The target is a Coilin N-terminal domain-containing protein from commelinids.

Target sequence: MAAPMRVRVEFEDHRGLLTKSQRKDGLRRCWILLGPHLATIADLAAHLARSFALHRSCPRGIRLYMDEFVLPPFESTSIFRDKDIIRYTLF

Starting nanobody: QVQLVESGGGLVQPGGSLRLSCAASRSLSDFVLMGWYRQAPGKERESVASHWFRGAAYYADSVKGRFTISRDNAKNTVYLQMNSLKPEDTAVYYCTTFDMKTLGFSWGQGTQVTVSS

The two are predicted to dock like this:
Amino acid sequence: MAAPMRVRVEFEDHRGLLTKSQRKDGLRRCWILLGPHLATIADLAAHLARSFALHRSCPRGIRLYMDEFVLPPFESTSIFRDKDIIRYTLF
Amino acid sequence: QVQLVESGGGLVQPGGSLRLSCAASRSLSDFVLMGWYRQAPGKERESVASHWFRGAAYYADSVKGRFTISRDNAKNTVYLQMNSLKPEDTAVYYCTTFDMKTLGFSWGQGTQVTVSS
């Protein structure tokens, strides 16, 4: 029915989230395909943490934002529209 | 918070098998992801296998076909079956969880796996 949704992820506080090499490769701002297994904001956060090896940068946790508004972990990724921009930041 | 207790590590010869266990102090439904990382001497900690609570398992290329992650929700336990072990699998293996609410990692203290003649 609907085409797979694409979002743009921007890593905020990037010195604490990404390695110098990842920043040099331009990964601070990247496209992410929202696969069907990413049903909630928590799923998306975990996917990004694993994909970008963020395990050492979030001992307290992570916040995701769209514009000025927090994306609660329990919220459905159906809230997104294609090409939405998500900010991923340390807690 | 969560306490994670790993067990099942040890010394094994190349080609052998081990089964690691990780018991969580909370329901596995509290975590979007549970998995195993490992750290060999002088190297960075790396992902080995992970299991999404409502989804599939994922494996590092170096362990595909040899390692299997599974879980027992009734016992709040995640397992890593490691077959056809190689000396390069020698590492401390850490259980980890990714919390659905805080969106952060928690870690166990690790269990040593040594593959040596």

All structures and binding outcomes here are computed predictions, and none comes from an experiment.

The first step makes three replacements in the nanobody (numbering runs sequentially along each chain): V to A at position 32, Y to E at 58 and T to N at 102. The result scores above the start and becomes the reference. In CDR2, Y58 rested against target R50, whereas E58 forms a salt bridge with it. A32 loosens its contact with target A42 and A46, N102 loses a backbone hydrogen bond to target I62, and binder L33 and W52 pick up packing. The charge pairing is a plausible contributor, but its effect is not isolated.

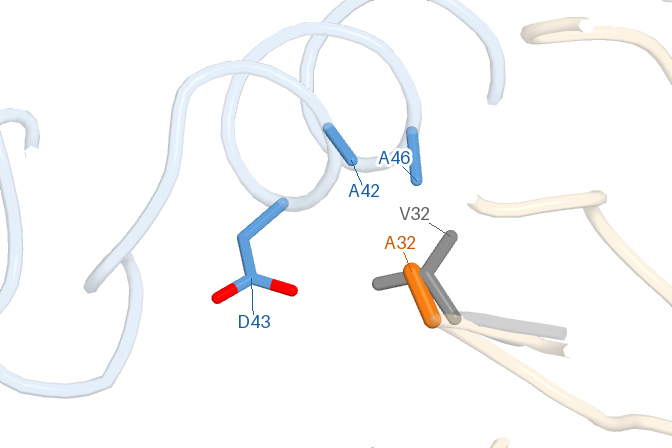
V to A at position 32 beside target A42, D43 and A46, with the old side chain gray, the new one orange and target residues blue. Dashes in these pictures mark polar contacts in a single prediction; the text follows the consensus of the predictions, so the two can differ.

Step two combines L to E at position 33, M to D at 100 and L to W at 103. It scores far below the reference, with no reliable binding geometry. The original residues covered target A42, A45, A46, R50, I62 and P73, a mostly nonpolar surface that may resist added charges or a bulky ring.

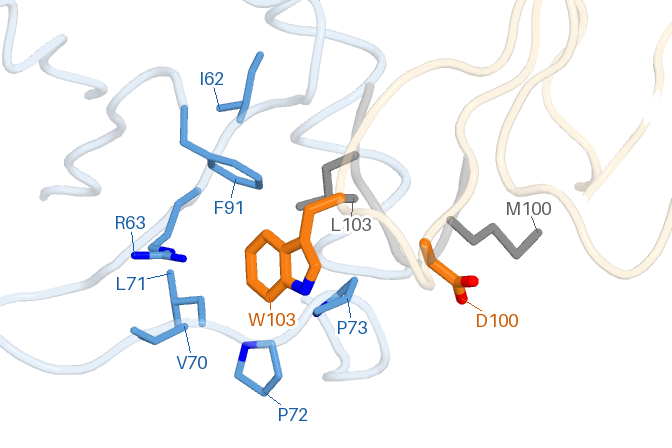
L to W at position 103 and M to D at 100, near target I62, R63 and P73.

Step three, A to P at position 56, is predicted to be beneficial and is carried forward. The alanine in CDR2 had no consistent partner. Proline lies against target H37, and binder W52 gains a hydrogen bond to that histidine. Proline may help through the added contact, by stiffening the loop, or both.

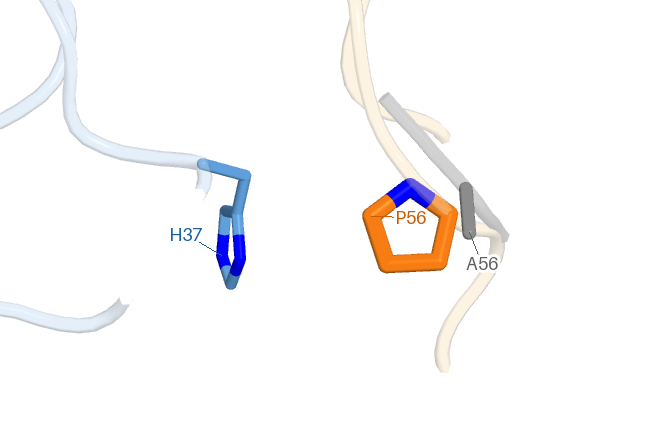
A to P at position 56, with target H37.

Step four tries S to G at position 50, W to F at 52 and F to Y at 98. It is predicted to be strongly deleterious, and no convincing complex forms. Gone are the groups that let S50 and W52 hydrogen-bond to target R50 and H37, while a hydroxyl is added to the ring that covered target A45, A46, A49 and I62. Any of these could be responsible.

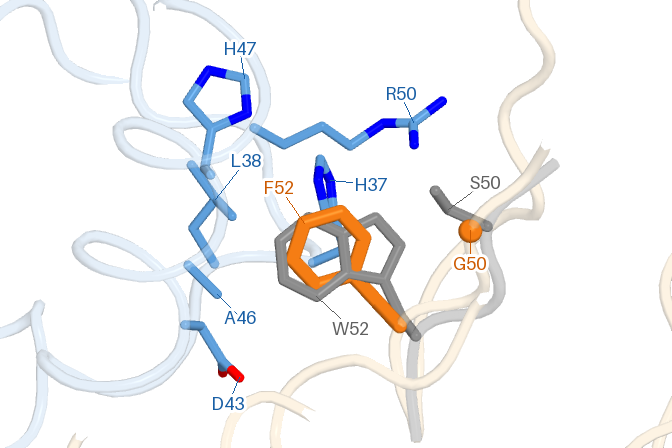
W to F at position 52 and S to G at 50, near target H37, H47 and R50.

Step five, F to N at position 105, scores far below the reference. This CDR3 phenylalanine lay against target A49 and H55, and the variant cannot be placed reliably. A small polar amide probably cannot supply the ring's nonpolar packing.

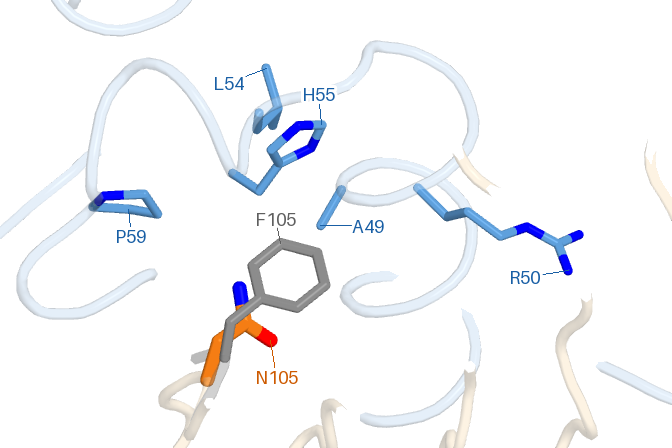
F to N at position 105, overlaid on the earlier pose beside target A49 and H55.

Step six brings R to S at position 54, F to Q at 98 and F to L at 105. The set is predicted to be strongly deleterious and leaves the binding mode uncertain. R54 only grazed target H37, so the likelier cause is losing the two rings that rested on target A49 and its neighbours.

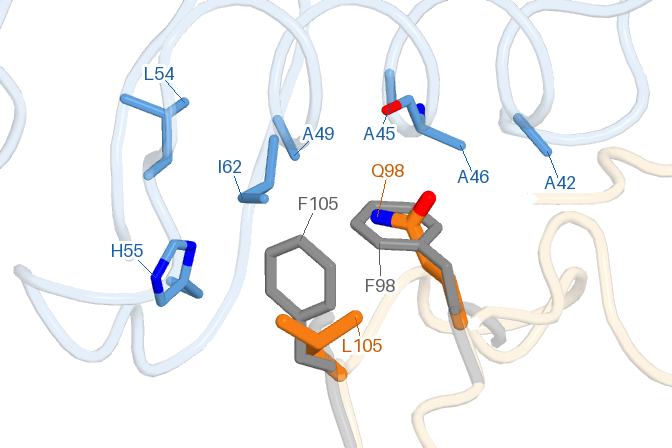
F to Q at position 98 and F to L at 105, overlaid on the earlier pose near target A46, A49 and H55.

Step seven makes E to D at position 58, K to M at 101 and L to I at 103. It scores far below the reference, although the contacts change little. D58 keeps the salt bridge, M101 stays peripheral near target P73, and I103 retains leucine's packing partners while forming a backbone hydrogen bond to target G61. Binder S50 loses its hydrogen bond to target R50, but that hardly explains so large a drop.

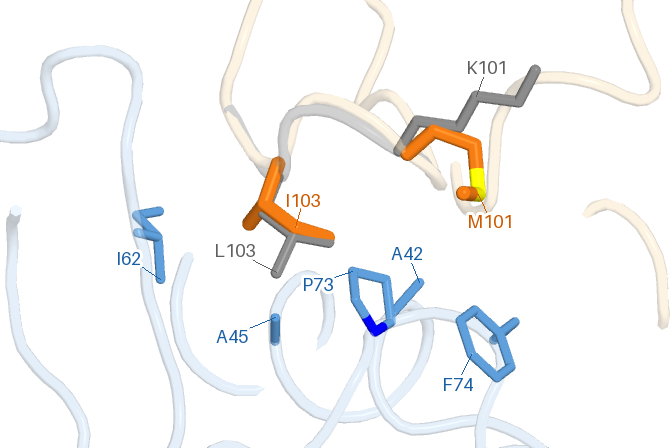
L to I at position 103 and K to M at 101, with target I62, P73 and F74.

Step eight, L to R at position 103, is predicted to be strongly deleterious, with no dependable bound structure. Leucine sat among target A42, A45, I62 and P73, a hydrophobic patch that presumably cannot accommodate a long, charged side chain.

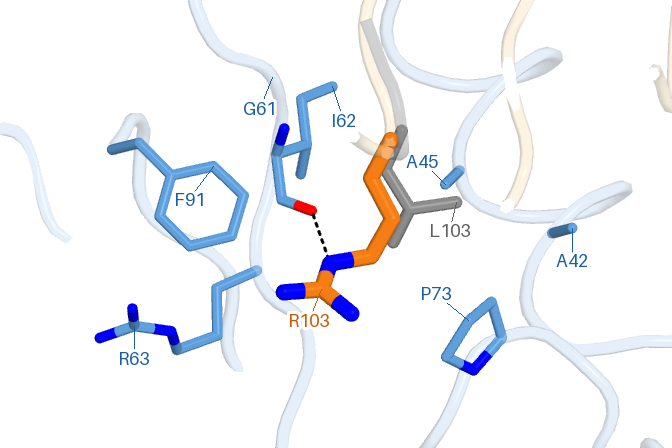
L to R at position 103, among target A42, A45, I62 and P73.

Step nine combines S to R at position 50, P to R at 56 and F to V at 105. It scores far below the reference and yields no trustworthy complex. An arginine at binder position 50 could repel target R50, but the step also removes the proline against target H37 and the ring against target A49 and H55.

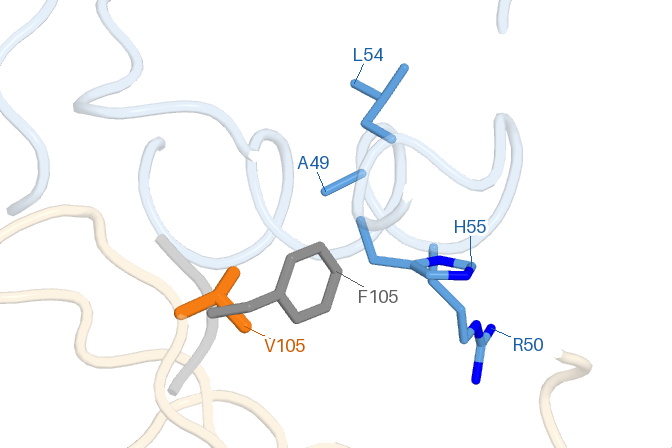
F to V at position 105, overlaid on the earlier pose near target A49 and H55.

Step ten pairs A to L at position 32 with L to F at 103. The pair is predicted to be strongly deleterious, and the nanobody finds no clear placement. Both original residues sat near target A42, so enlarging them may crowd that part of the helix.

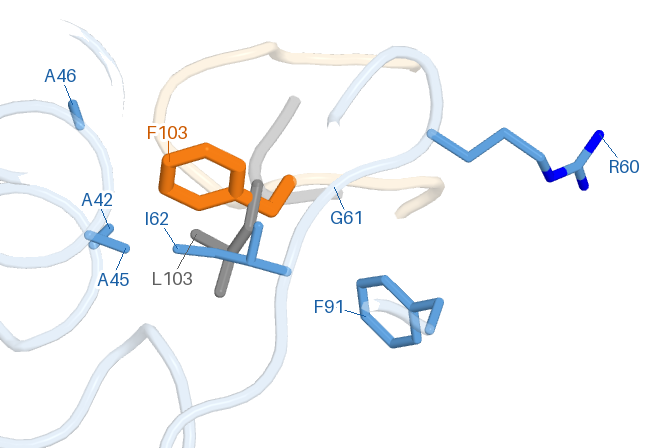
L to F at position 103, with target A42, A45 and I62.

Step eleven, S to V at position 50 with F to I at 98, scores far below the reference, again without a credible complex. Valine lacks the hydroxyl that serine offered target R50, and branched isoleucine may cover the target's helical alanines less well than a flat ring.

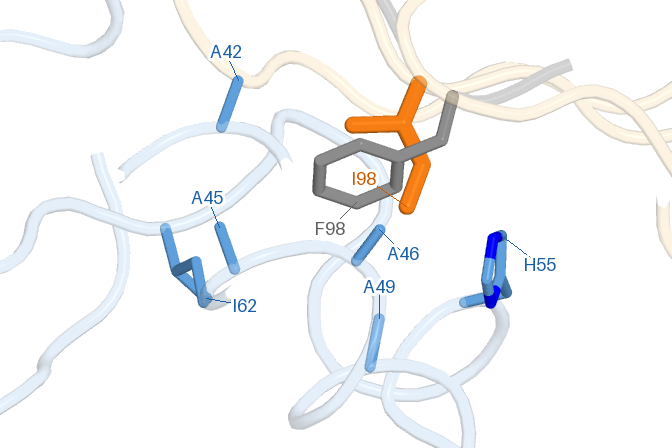
F to I at position 98, facing target A45, A46 and A49.

Step twelve, L to P at position 33, is predicted to be strongly deleterious. Proline keeps leucine's contact with target A46 but not with R50. Binder S50 and W52 also lose their hydrogen bonds to the target, while F105 gains contacts with target L54 and P59. This spread suggests that a proline in this part of CDR1 shifts how the nanobody sits.

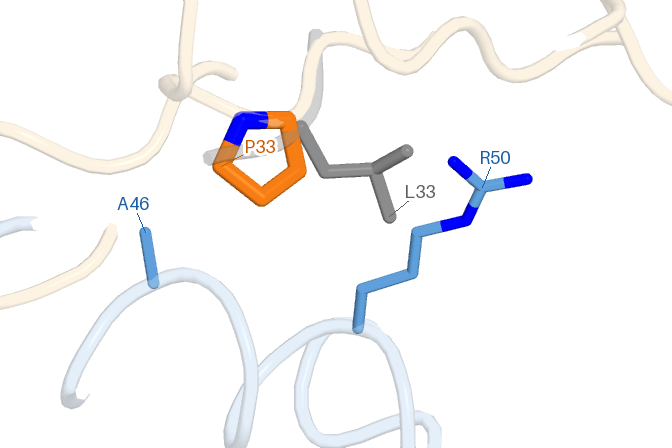
L to P at position 33 beside target A46 and R50, with the old binder overlaid on the new pose.

Step thirteen tests L to I at position 103 alone, and it scores far below the reference. Isoleucine still meets target A42, I62 and P73 and makes a backbone hydrogen bond to target G61, but loses A45. The patch appears to select for shape as well as hydrophobicity, and this replacement could by itself account for step seven.

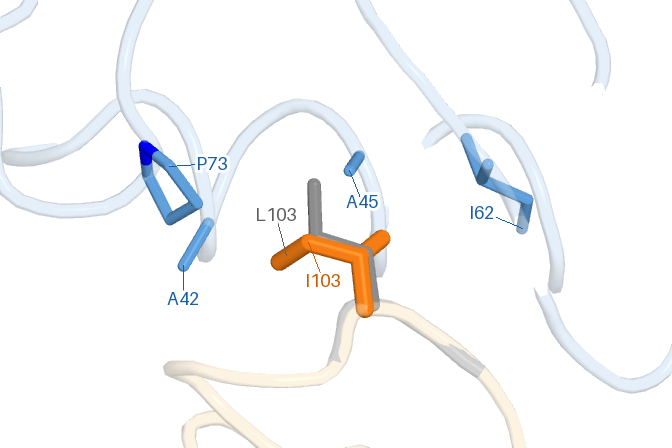
L to I at position 103, among target A42, A45, I62 and P73.

Step fourteen makes W to L at position 52 and M to A at 100. It scores above the reference, and both replacements are kept. L52 gives up tryptophan's contacts with target H37, L38, D43 and H47 and lies on A46 and R50, while A100 only skims target A42, where methionine had packed. Around target R50, binder S50 trades packing for a backbone hydrogen bond and E58 adds packing. A better fit there may outweigh the lost contacts, though neither replacement is tested alone.

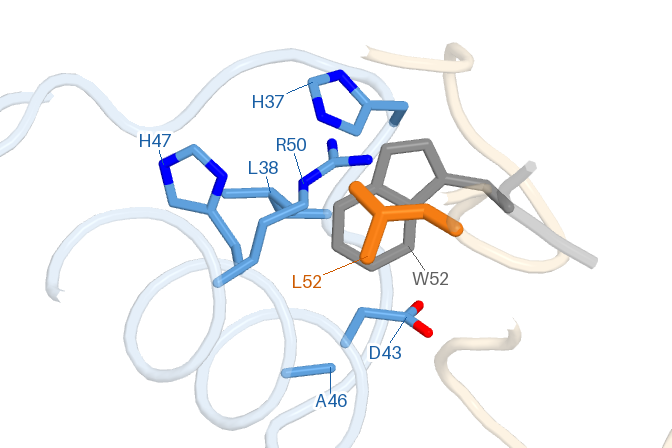
W to L at position 52, with target H37, A46 and R50.

Step fifteen, L to Q at position 52 with F to V at 98, scores far below this new reference. Q52 hydrogen-bonds to target H37 and the D43 backbone, but leucine's packing and the binder S50 backbone bond disappear. V98 reaches target A46 but no longer A45 or A49. The new polar bonds apparently do not compensate.

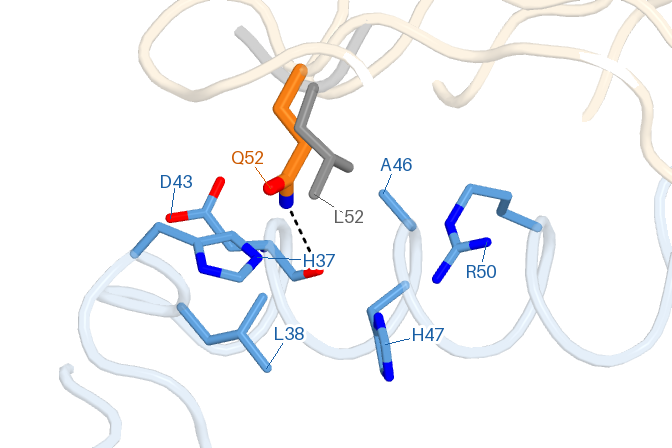
L to Q at position 52, near target H37, D43 and R50.

Step sixteen, L to Y at position 52, scores below the reference. Tyrosine leaves target A46 and R50 for H37, L38 and H47, hydrogen-bonding to H47, and binder S50 loses its backbone bond to target R50. Like tryptophan and glutamine, it reaches toward target H37, which seems less useful than leucine's position against R50.

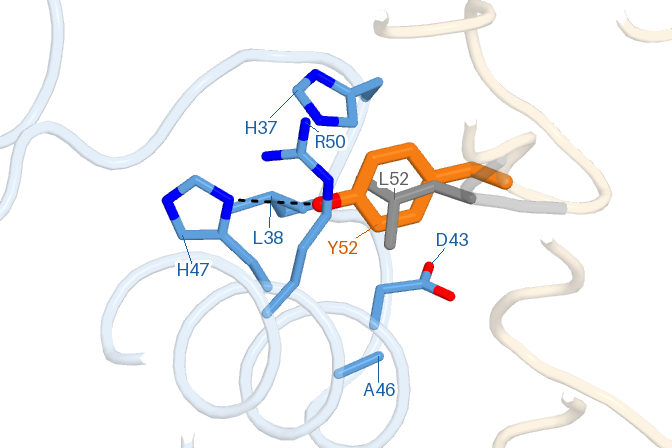
L to Y at position 52, with target H37, L38, H47 and R50.

The best design is the one from step fourteen, which scores far above the start. It carries V to A at position 32, W to L at 52, A to P at 56, Y to E at 58, M to A at 100 and T to N at 102.

Final nanobody: QVQLVESGGGLVQPGGSLRLSCAASRSLSDFALMGWYRQAPGKERESVASHLFRGPAEYADSVKGRFTISRDNAKNTVYLQMNSLKPEDTAVYYCTTFDAKNLGFSWGQGTQVTVSS

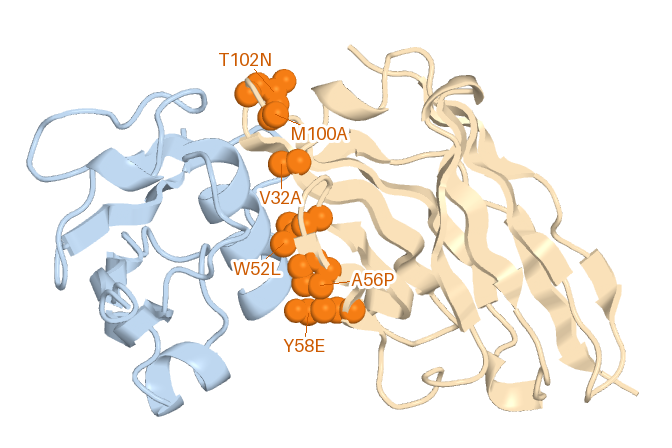
The whole final complex, with the target pale blue, the binder pale orange and side chains that differ from the start as orange spheres.

The predictions favor a binder that covers the target's alanine-rich helix face with well-fitted hydrophobic side chains. CDR3 supplies F98 over target A45, A46 and A49, F105 against target A49 and H55, and L103 among target A42, A45, I62 and P73, with a backbone hydrogen bond to I62. Binder framework residues Y37 and W107 also rest on target H55, though neither is varied.

They also favor surrounding target R50 with an acid at binder position 58, a small hydrogen-bonding serine at 50 and leucines at 33 and 52. Nearby, binder P56 meets target H37, and binder R54 forms a salt bridge with target D43.

The clearest things to avoid, judging by single replacements, are isoleucine or arginine at binder position 103, asparagine at 105, proline at 33 and, less severely, tyrosine at 52. Every variant that replaces binder S50 or F98 also scores far lower, but always alongside other changes, so the case for keeping those two is less direct.